Changing a minibinder against an Activator of Hsp90 ATPase homologue

The target is an Activator of Hsp90 ATPase homologue 1/2-like C-terminal domain-containing protein from Betaproteobacteria.

Target sequence: MNPHVTAVDNTTIRLERILPGPIERVWSYVTDSKKRGQWFASGEFELKVGGKAELVFDHDNLSDERYPADALKHKGKVVTGTVVRCEPPHLLTFNWGPNPTDSEITFELSHSGDNVLLAITHRNIQTRDLKVNYASGWDTHTAILEDILTGTPRRPFWTAHRELVKSYEQRI

Starting binder: HRSSPRIRALKNEARALQRELVAAYNRWQRSGSPADERAYEAMQREFNRDIQRKAAQLAELRRNSDDDDDDDLAELLLFLYSI

Structure prediction before any mutation:
Amino acid sequence: MNPHVTAVDNTTIRLERILPGPIERVWSYVTDSKKRGQWFASGEFELKVGGKAELVFDHDNLSDERYPADALKHKGKVVTGTVVRCEPPHLLTFNWGPNPTDSEITFELSHSGDNVLLAITHRNIQTRDLKVNYASGWDTHTAILEDILTGTPRRPFWTAHRELVKSYEQRI
Amino acid sequence: HRSSPRIRALKNEARALQRELVAAYNRWQRSGSPADERAYEAMQREFNRDIQRKAAQLAELRRNSDDDDDDDLAELLLFLYSI
Repeated sequence: MNPHVTAVDNTTIRLERILPGPIERVWSYVTDSKKRGQWFASGEFELKVGGKAELVFDHDNLSDERYPADALKHKGKVVTGTVVRCEPPHLLTFNWGPNPTDSEITFELSHSGDNVLLAITHRNIQTRDLKVNYASGWDTHTAILEDILTGTPRRPFWTAHRELVKSYEQRI
Repeated sequence: HRSSPRIRALKNEARALQRELVAAYNRWQRSGSPADERAYEAMQREFNRDIQRKAAQLAELRRNSDDDDDDDLAELLLFLYSI
């Protein structure tokens, strides 16, 4: 398995993944609450600088694999941040909470022939455990997005995530 | 490694609520009853509200302190902000 996430530095990771186009479709899966809820989290984004970025997590919506008991603490969690930059259909940056020390996420979409390059840069990650979680999480979440966009059944989220955690604990 | 007593208290309270949520879920899974389902759903809503309050309390504590080598802080951050 070829990992999609690399460490840029101690507090920054980057995921890259090639997805089917067109770019406006991929953009809609990043920006639309319902579509984003199929692979990551629902919630409304005000797509302008200073706009609200609300994320509502329910991993029972990501695949047929239900939450294991030890992950139930995450079901229904809401994180609210602020849009820092938005340039449709190519760029969305938002922060991950209300504090200046909170991490920041950038989604970048660019053309790759008939396909789309998705890059996710997650910076200002506060702890090693979060770095491992975010590397494993972005890899797993975007794998589900790939399943959706290629028209294949969404893979079992928690099974895939456990394998990626083992990998990223060693390398990230 | 020094731990802030207030951050430790927030972590311990979050863990206790997590244990109650899991207990309610397991009870519903064993019984299949509508009453246990409603109890779990109510507990889940209360848990989510409490977690949001704890995130706000943590943000306030961090503005008034810069104790960044705190194991309880690291655990609470993972609890609140993992994906």

All structures and binding effects here are computed predictions, not experimental measurements.

Design 1 changes the binder by Ala16Gly/Tyr81Asn. Ala16 has no steady contact, while Tyr81, in helix 3, lies against the target's Val79 and Trp96 and hydrogen-bonds through its backbone to Trp96 and Tyr134. The incumbent, our starting binder, is predicted to remain by far the better binder. The variant has no reliable placement. Asparagine probably cannot replace the ring's nonpolar surface, though glycine may also loosen helix 1.

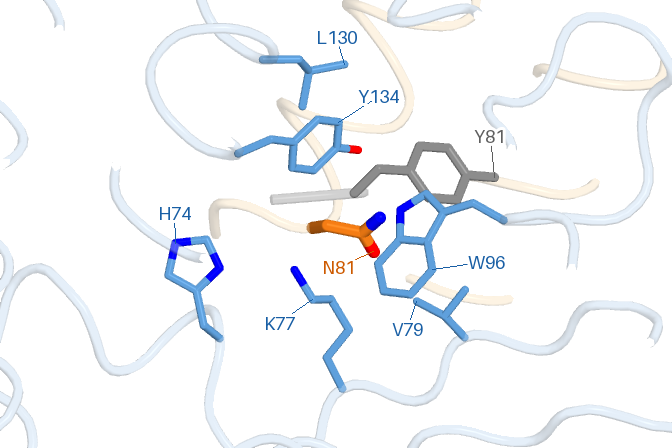
Tyr81Asn near the target's Val79, Trp96 and Tyr134, with the old side chain gray, the new one orange and target residues blue. Only one of the repeated predictions is pictured each time, with dashes for its possible hydrogen bonds; the discussion ignores those that don't recur across predictions.

Design 2 is Arg62Ser/Leu77Asn. Both old residues meet the target's Gln126, Arg62 in helix 2 by a hydrogen bond and Leu77 in helix 3 by packing. The modelled interface becomes weaker. Ser62 makes no lasting contact and Asn77 only grazes the target's Leu130. Small gains elsewhere apparently cannot repay losing the hold on Gln126.

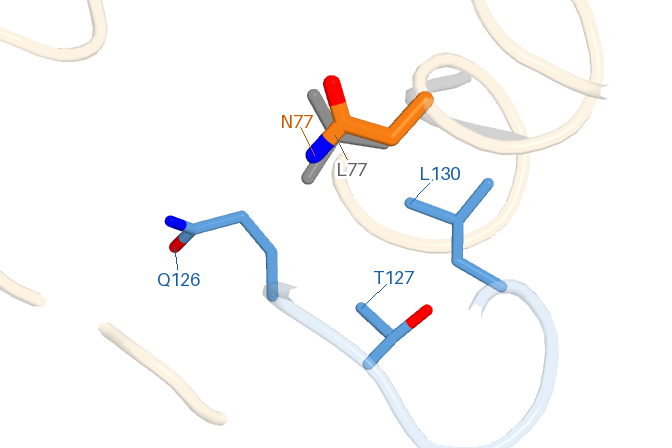
Leu77Asn beside the target's Gln126, Thr127 and Leu130.

Design 3 is Tyr25Leu/Leu78Val. Tyr25, in helix 1, rests on the target's Leu72, and Leu78, in helix 3, on its Asp129 and Leu130. Predicted binding is far worse than the incumbent's. No convincing complex forms. Both replacements stay hydrophobic but are smaller, so lost reach is a plausible cause.

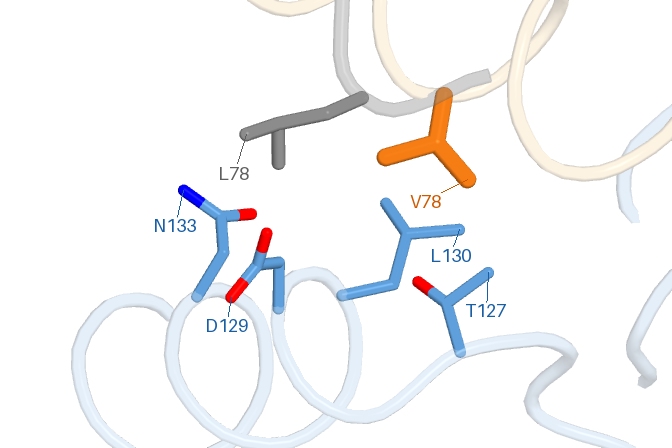
Leu78Val beside the target's Asp129, Leu130 and Asn133.

Design 4, Tyr25Phe/Tyr81Asn, alters the rings covering the target's Leu72 and its Val79 and Trp96, respectively. Binding is expected to be greatly reduced, and the binder's position is unresolved. Phenylalanine keeps the ring and sheds only a hydroxyl, so suspicion falls mainly on Asn81.

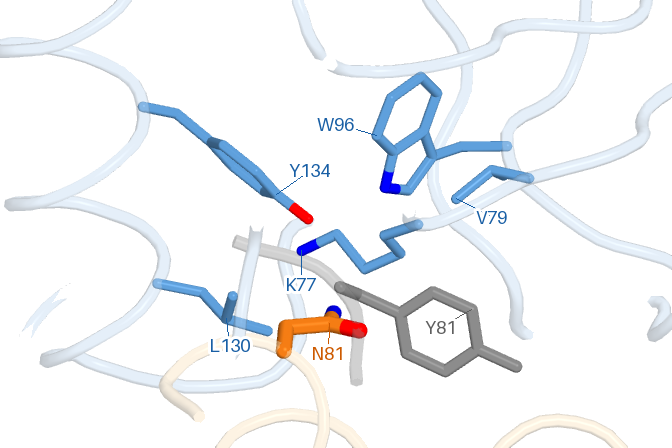
Tyr81Asn with the target's Val79, Trp96 and Tyr134.

Design 5 is Tyr25Lys/Phe79Leu. Tyr25 touches the target's Leu72, and the binder's Phe79, in helix 3, leans on the neighbouring Lys73. Computed affinity goes down sharply, with no dependable docking. Aromatic faces suit both a leucine and the hydrocarbon stem of a lysine, and removing these rings together probably undermines that patch.

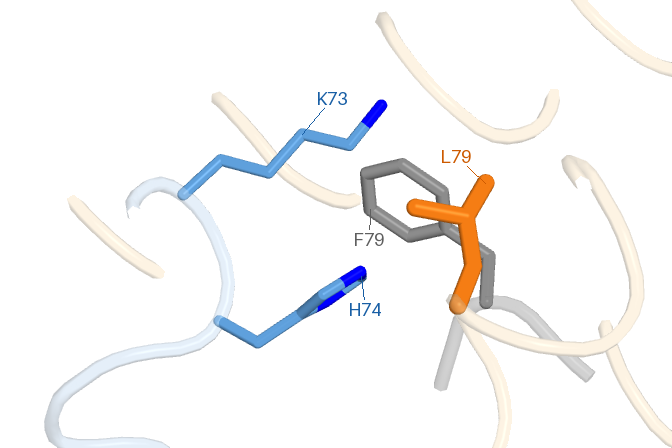
Phe79Leu beside the target's Lys73 and His74.

Design 6 is Ala59Thr/Tyr81Lys. The binder's Ala59 just brushes the target's Asn99, while Tyr81 sits on Val79 and Trp96. Predicted affinity is much reduced, and the complex is uncertain. Lysine has length, but a flexible, charged chain seems a poor substitute for a flat ring here.

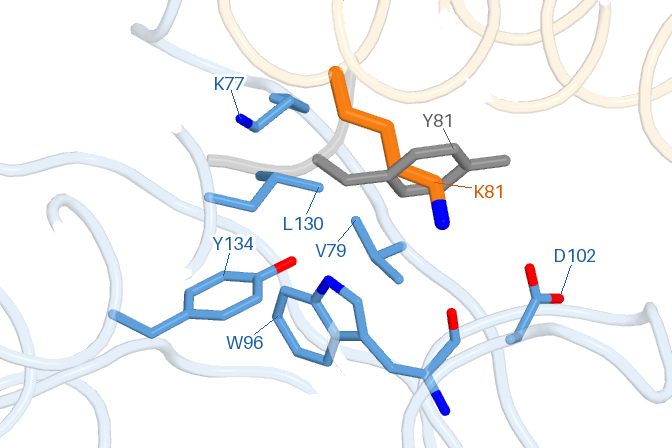
Tyr81Lys among the target's Lys77, Val79, Trp96 and Tyr134.

Design 7 is Arg63Lys/Leu77Phe. Arg63 lightly touches the target's Asn99, and Leu77 lies against its Gln126. The incumbent is expected to stay the better binder. Lys63 has no steady partner, while Phe77 keeps Gln126 and adds Leu130. The binder's Gln18 and Tyr25 gain hydrogen bonds, but its Phe47 and Asn48 lose packing and Arg62 releases Gln126. The larger ring may shift helix 2 unfavorably.

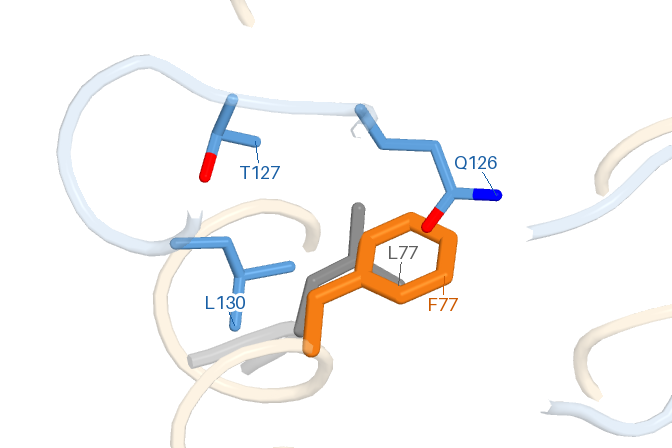
Leu77Phe beside the target's Gln126, Thr127 and Leu130.

Design 8, His1Asn/Tyr81Asn, replaces the binder's N-terminal residue, which has no regular contact, and the tyrosine on the target's Val79 and Trp96. The predicted interface becomes far weaker, without a well-defined arrangement. A free terminus should matter little, which again implicates position 81.

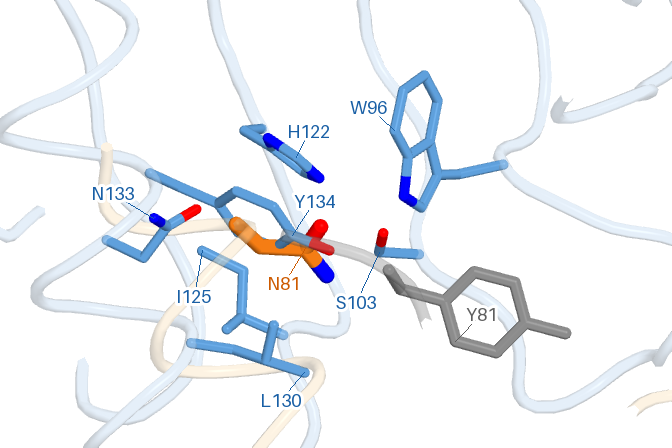
Tyr81Asn with the target's Trp96, Leu130, Asn133 and Tyr134.

Design 9 is Gln44Glu/Ile83Leu. Gln44, in helix 2, lies along the target's Lys75. The C-terminal Ile83 fills a pocket formed by the target's Phe40, Phe57, Trp96, Tyr134, Gly137 and Trp138, its backbone hydrogen-bonding to His59, Asn133 and His141. Modelled binding is much worse than the incumbent's, with no trustworthy placement. Glutamate ought to suit a nearby lysine, so I suspect the pocket distinguishes isoleucine's branching from leucine's, although the changes are not tested separately.

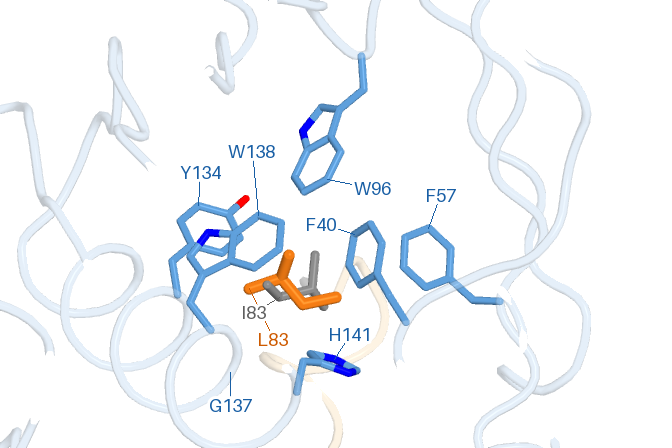
Ile83Leu among the target's Phe40, Phe57, Trp96, Tyr134 and Trp138.

Design 10 is Gln18Arg/Ile83Arg. Gln18, in helix 1, contacts the target's Lys73, and Ile83 occupies the aromatic pocket. Binding is predicted to be severely reduced, and the binder fails to settle. Either change could be responsible, since one brings positive charge toward a lysine and the other asks a hydrophobic cavity to bury it.

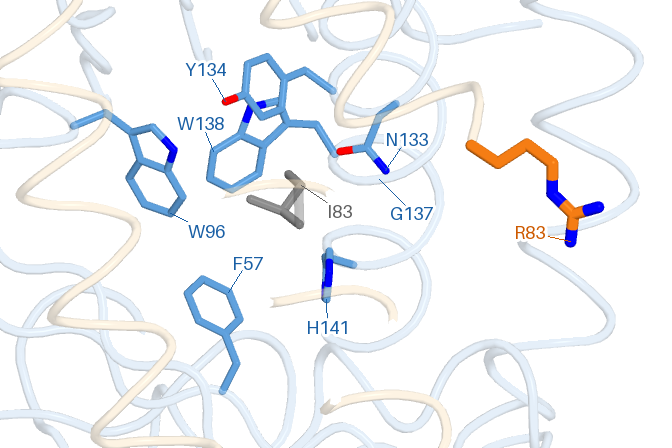
Ile83Arg among the target's Phe57, Trp96, Tyr134 and Trp138.

Design 11 is Glu75Lys/Tyr81Asn. The binder's Glu75 has no consistent partner, whereas Tyr81 covers the target's Val79 and Trp96. Expected affinity goes down steeply, again without a credible complex. The charge reversal may contribute, but Asn81 has now fared badly with every companion, making the missing ring the simplest explanation.

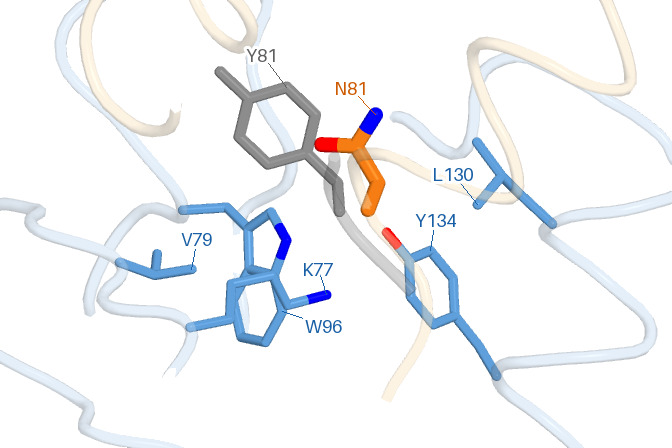
Tyr81Asn near the target's Lys77, Val79, Trp96 and Tyr134.

Design 12 is Gln18Asp/Arg62Gln. Gln18 sits against the target's Lys73, and Arg62 hydrogen-bonds to its Gln126. Predicted affinity is greatly improved, and this design becomes the incumbent. Asp18 and Gln62 keep those same contacts. The binder's Leu21, Tyr25 and Leu78 pick up the target's Leu72, Ala69 and Asn133, respectively, although Tyr81 loses its packing on Trp96. Negative charge near Lys73 plausibly helps seat helix 1, but neither change is isolated.

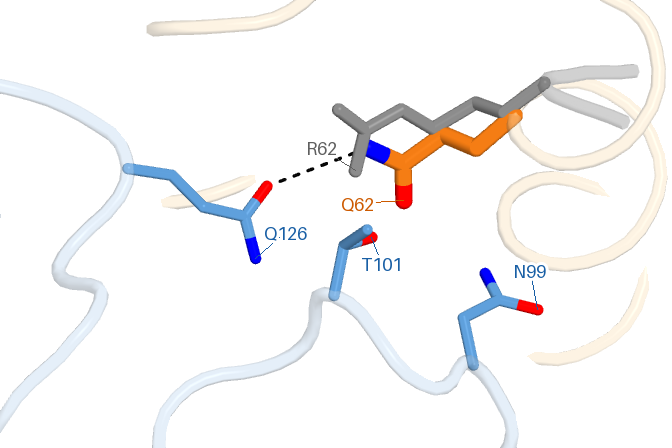
Arg62Gln near the target's Asn99, Thr101 and Gln126.

Design 13 adds Leu78Gln/Phe79Met to the new incumbent. Leu78 contacts the target's Asp129, Leu130 and Asn133, while Phe79 rests on Lys73 and bonds through its backbone to His74. The incumbent is predicted to be much the better binder. The variant cannot be placed with confidence. Trading a leucine and a ring for more flexible chains, one of them polar, probably loosens helix 3's fit.

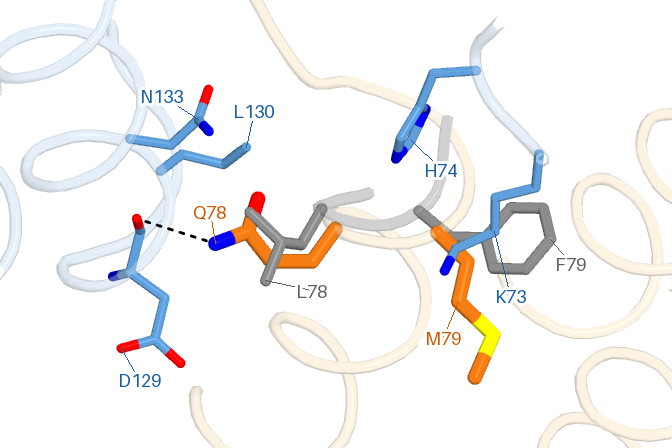
Leu78Gln/Phe79Met beside the target's Lys73, His74, Asp129, Leu130 and Asn133.

Design 14 is Ala56Glu/Gln62Arg. Ala56, in helix 2, has no steady contact, and Gln62 hydrogen-bonds to the target's Gln126. The modelled interface becomes stronger, and this design takes over as incumbent. Glu56 also lacks a partner, but the restored Arg62 now hydrogen-bonds to the target's Asn99 and Thr101 and forms a salt bridge with Asp102. The binder's Tyr81 regains its packing on Trp96, while Leu78 loses Asn133 and Ser82 its bond to His74.

Arginine's long, charged side chain suits this polar, acidic loop and may explain the gain. The starting binder's Arg62 pointed to Gln126 instead, so Asp18 or Glu56 may influence it indirectly. Evidently Gln62 is not needed to improve on the start.

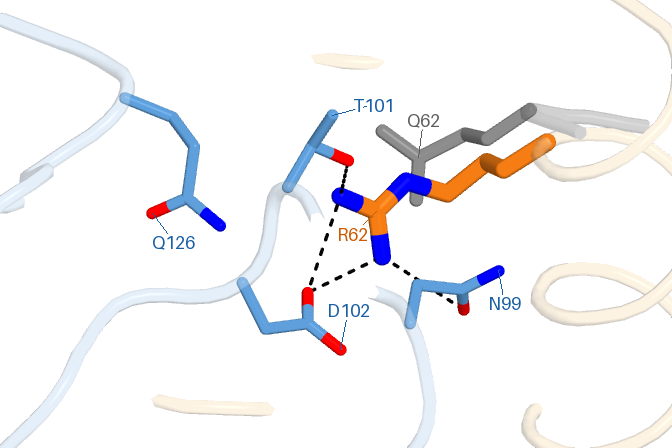
Gln62Arg with the target's Asn99, Thr101, Asp102 and Gln126.

Design 15 is Phe79Glu/Ile83Val. Phe79 lies on the target's Lys73, and Ile83 fills the aromatic pocket, now also packing against His141. Computed binding is far worse than the incumbent's, with no stable placement. Glutamate offers Lys73 a charge but gives up the ring, and valine probably underfills the pocket.

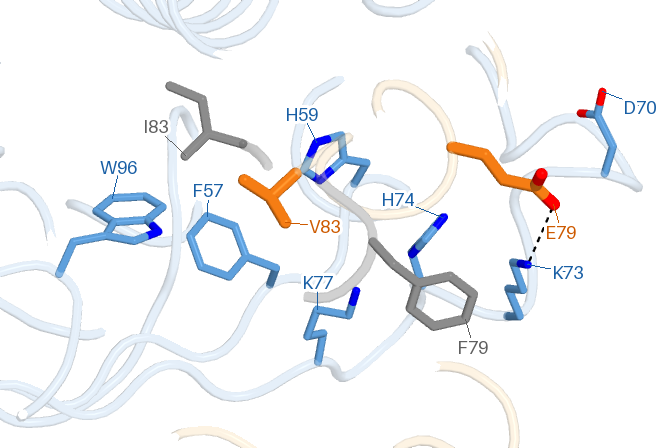
Phe79Glu/Ile83Val with the target's Phe57, His59, Lys73, His74 and Trp96.

The best overall is design 14, which differs from the start only by Gln18Asp/Ala56Glu and is predicted to bind far better. Its interface is confidently modelled and includes a salt bridge from Asp18 to the target's Lys73.

Final binder: HRSSPRIRALKNEARALDRELVAAYNRWQRSGSPADERAYEAMQREFNRDIQRKAEQLAELRRNSDDDDDDDLAELLLFLYSI

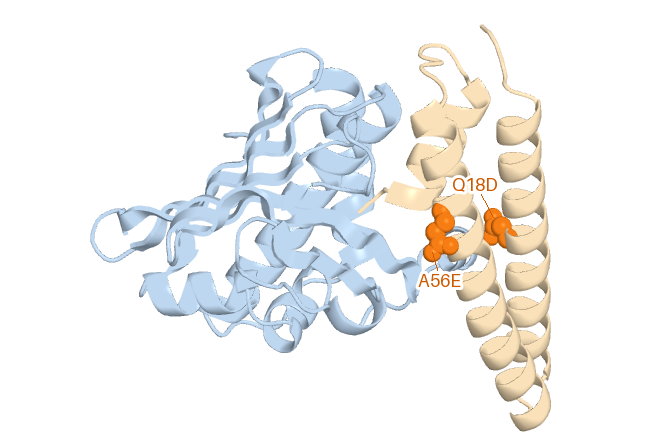
The final complex, with the target pale blue, the binder pale orange and side chains that differ from the start as orange spheres.

The predictions favor a binder anchored by its C-terminal end, with isoleucine at 83 in the target's aromatic pocket and tyrosine at 81 against Val79 and Trp96. They favor leucines at binder positions 77 and 78 for the target's Gln126, Asp129 and Leu130, and rings at 25 and 79 for its Leu72 and Lys73. Around this core they prefer complementary charges, with Asp18 facing the target's Lys73 and Arg62 reaching its Asp102.

What they disfavor is shrinking the core side chains, making them polar or charged, or even reshaping them modestly, as with leucine or valine at 83. Every design pairs its changes, so these preferences are inferences, best supported at binder positions 81 and 83.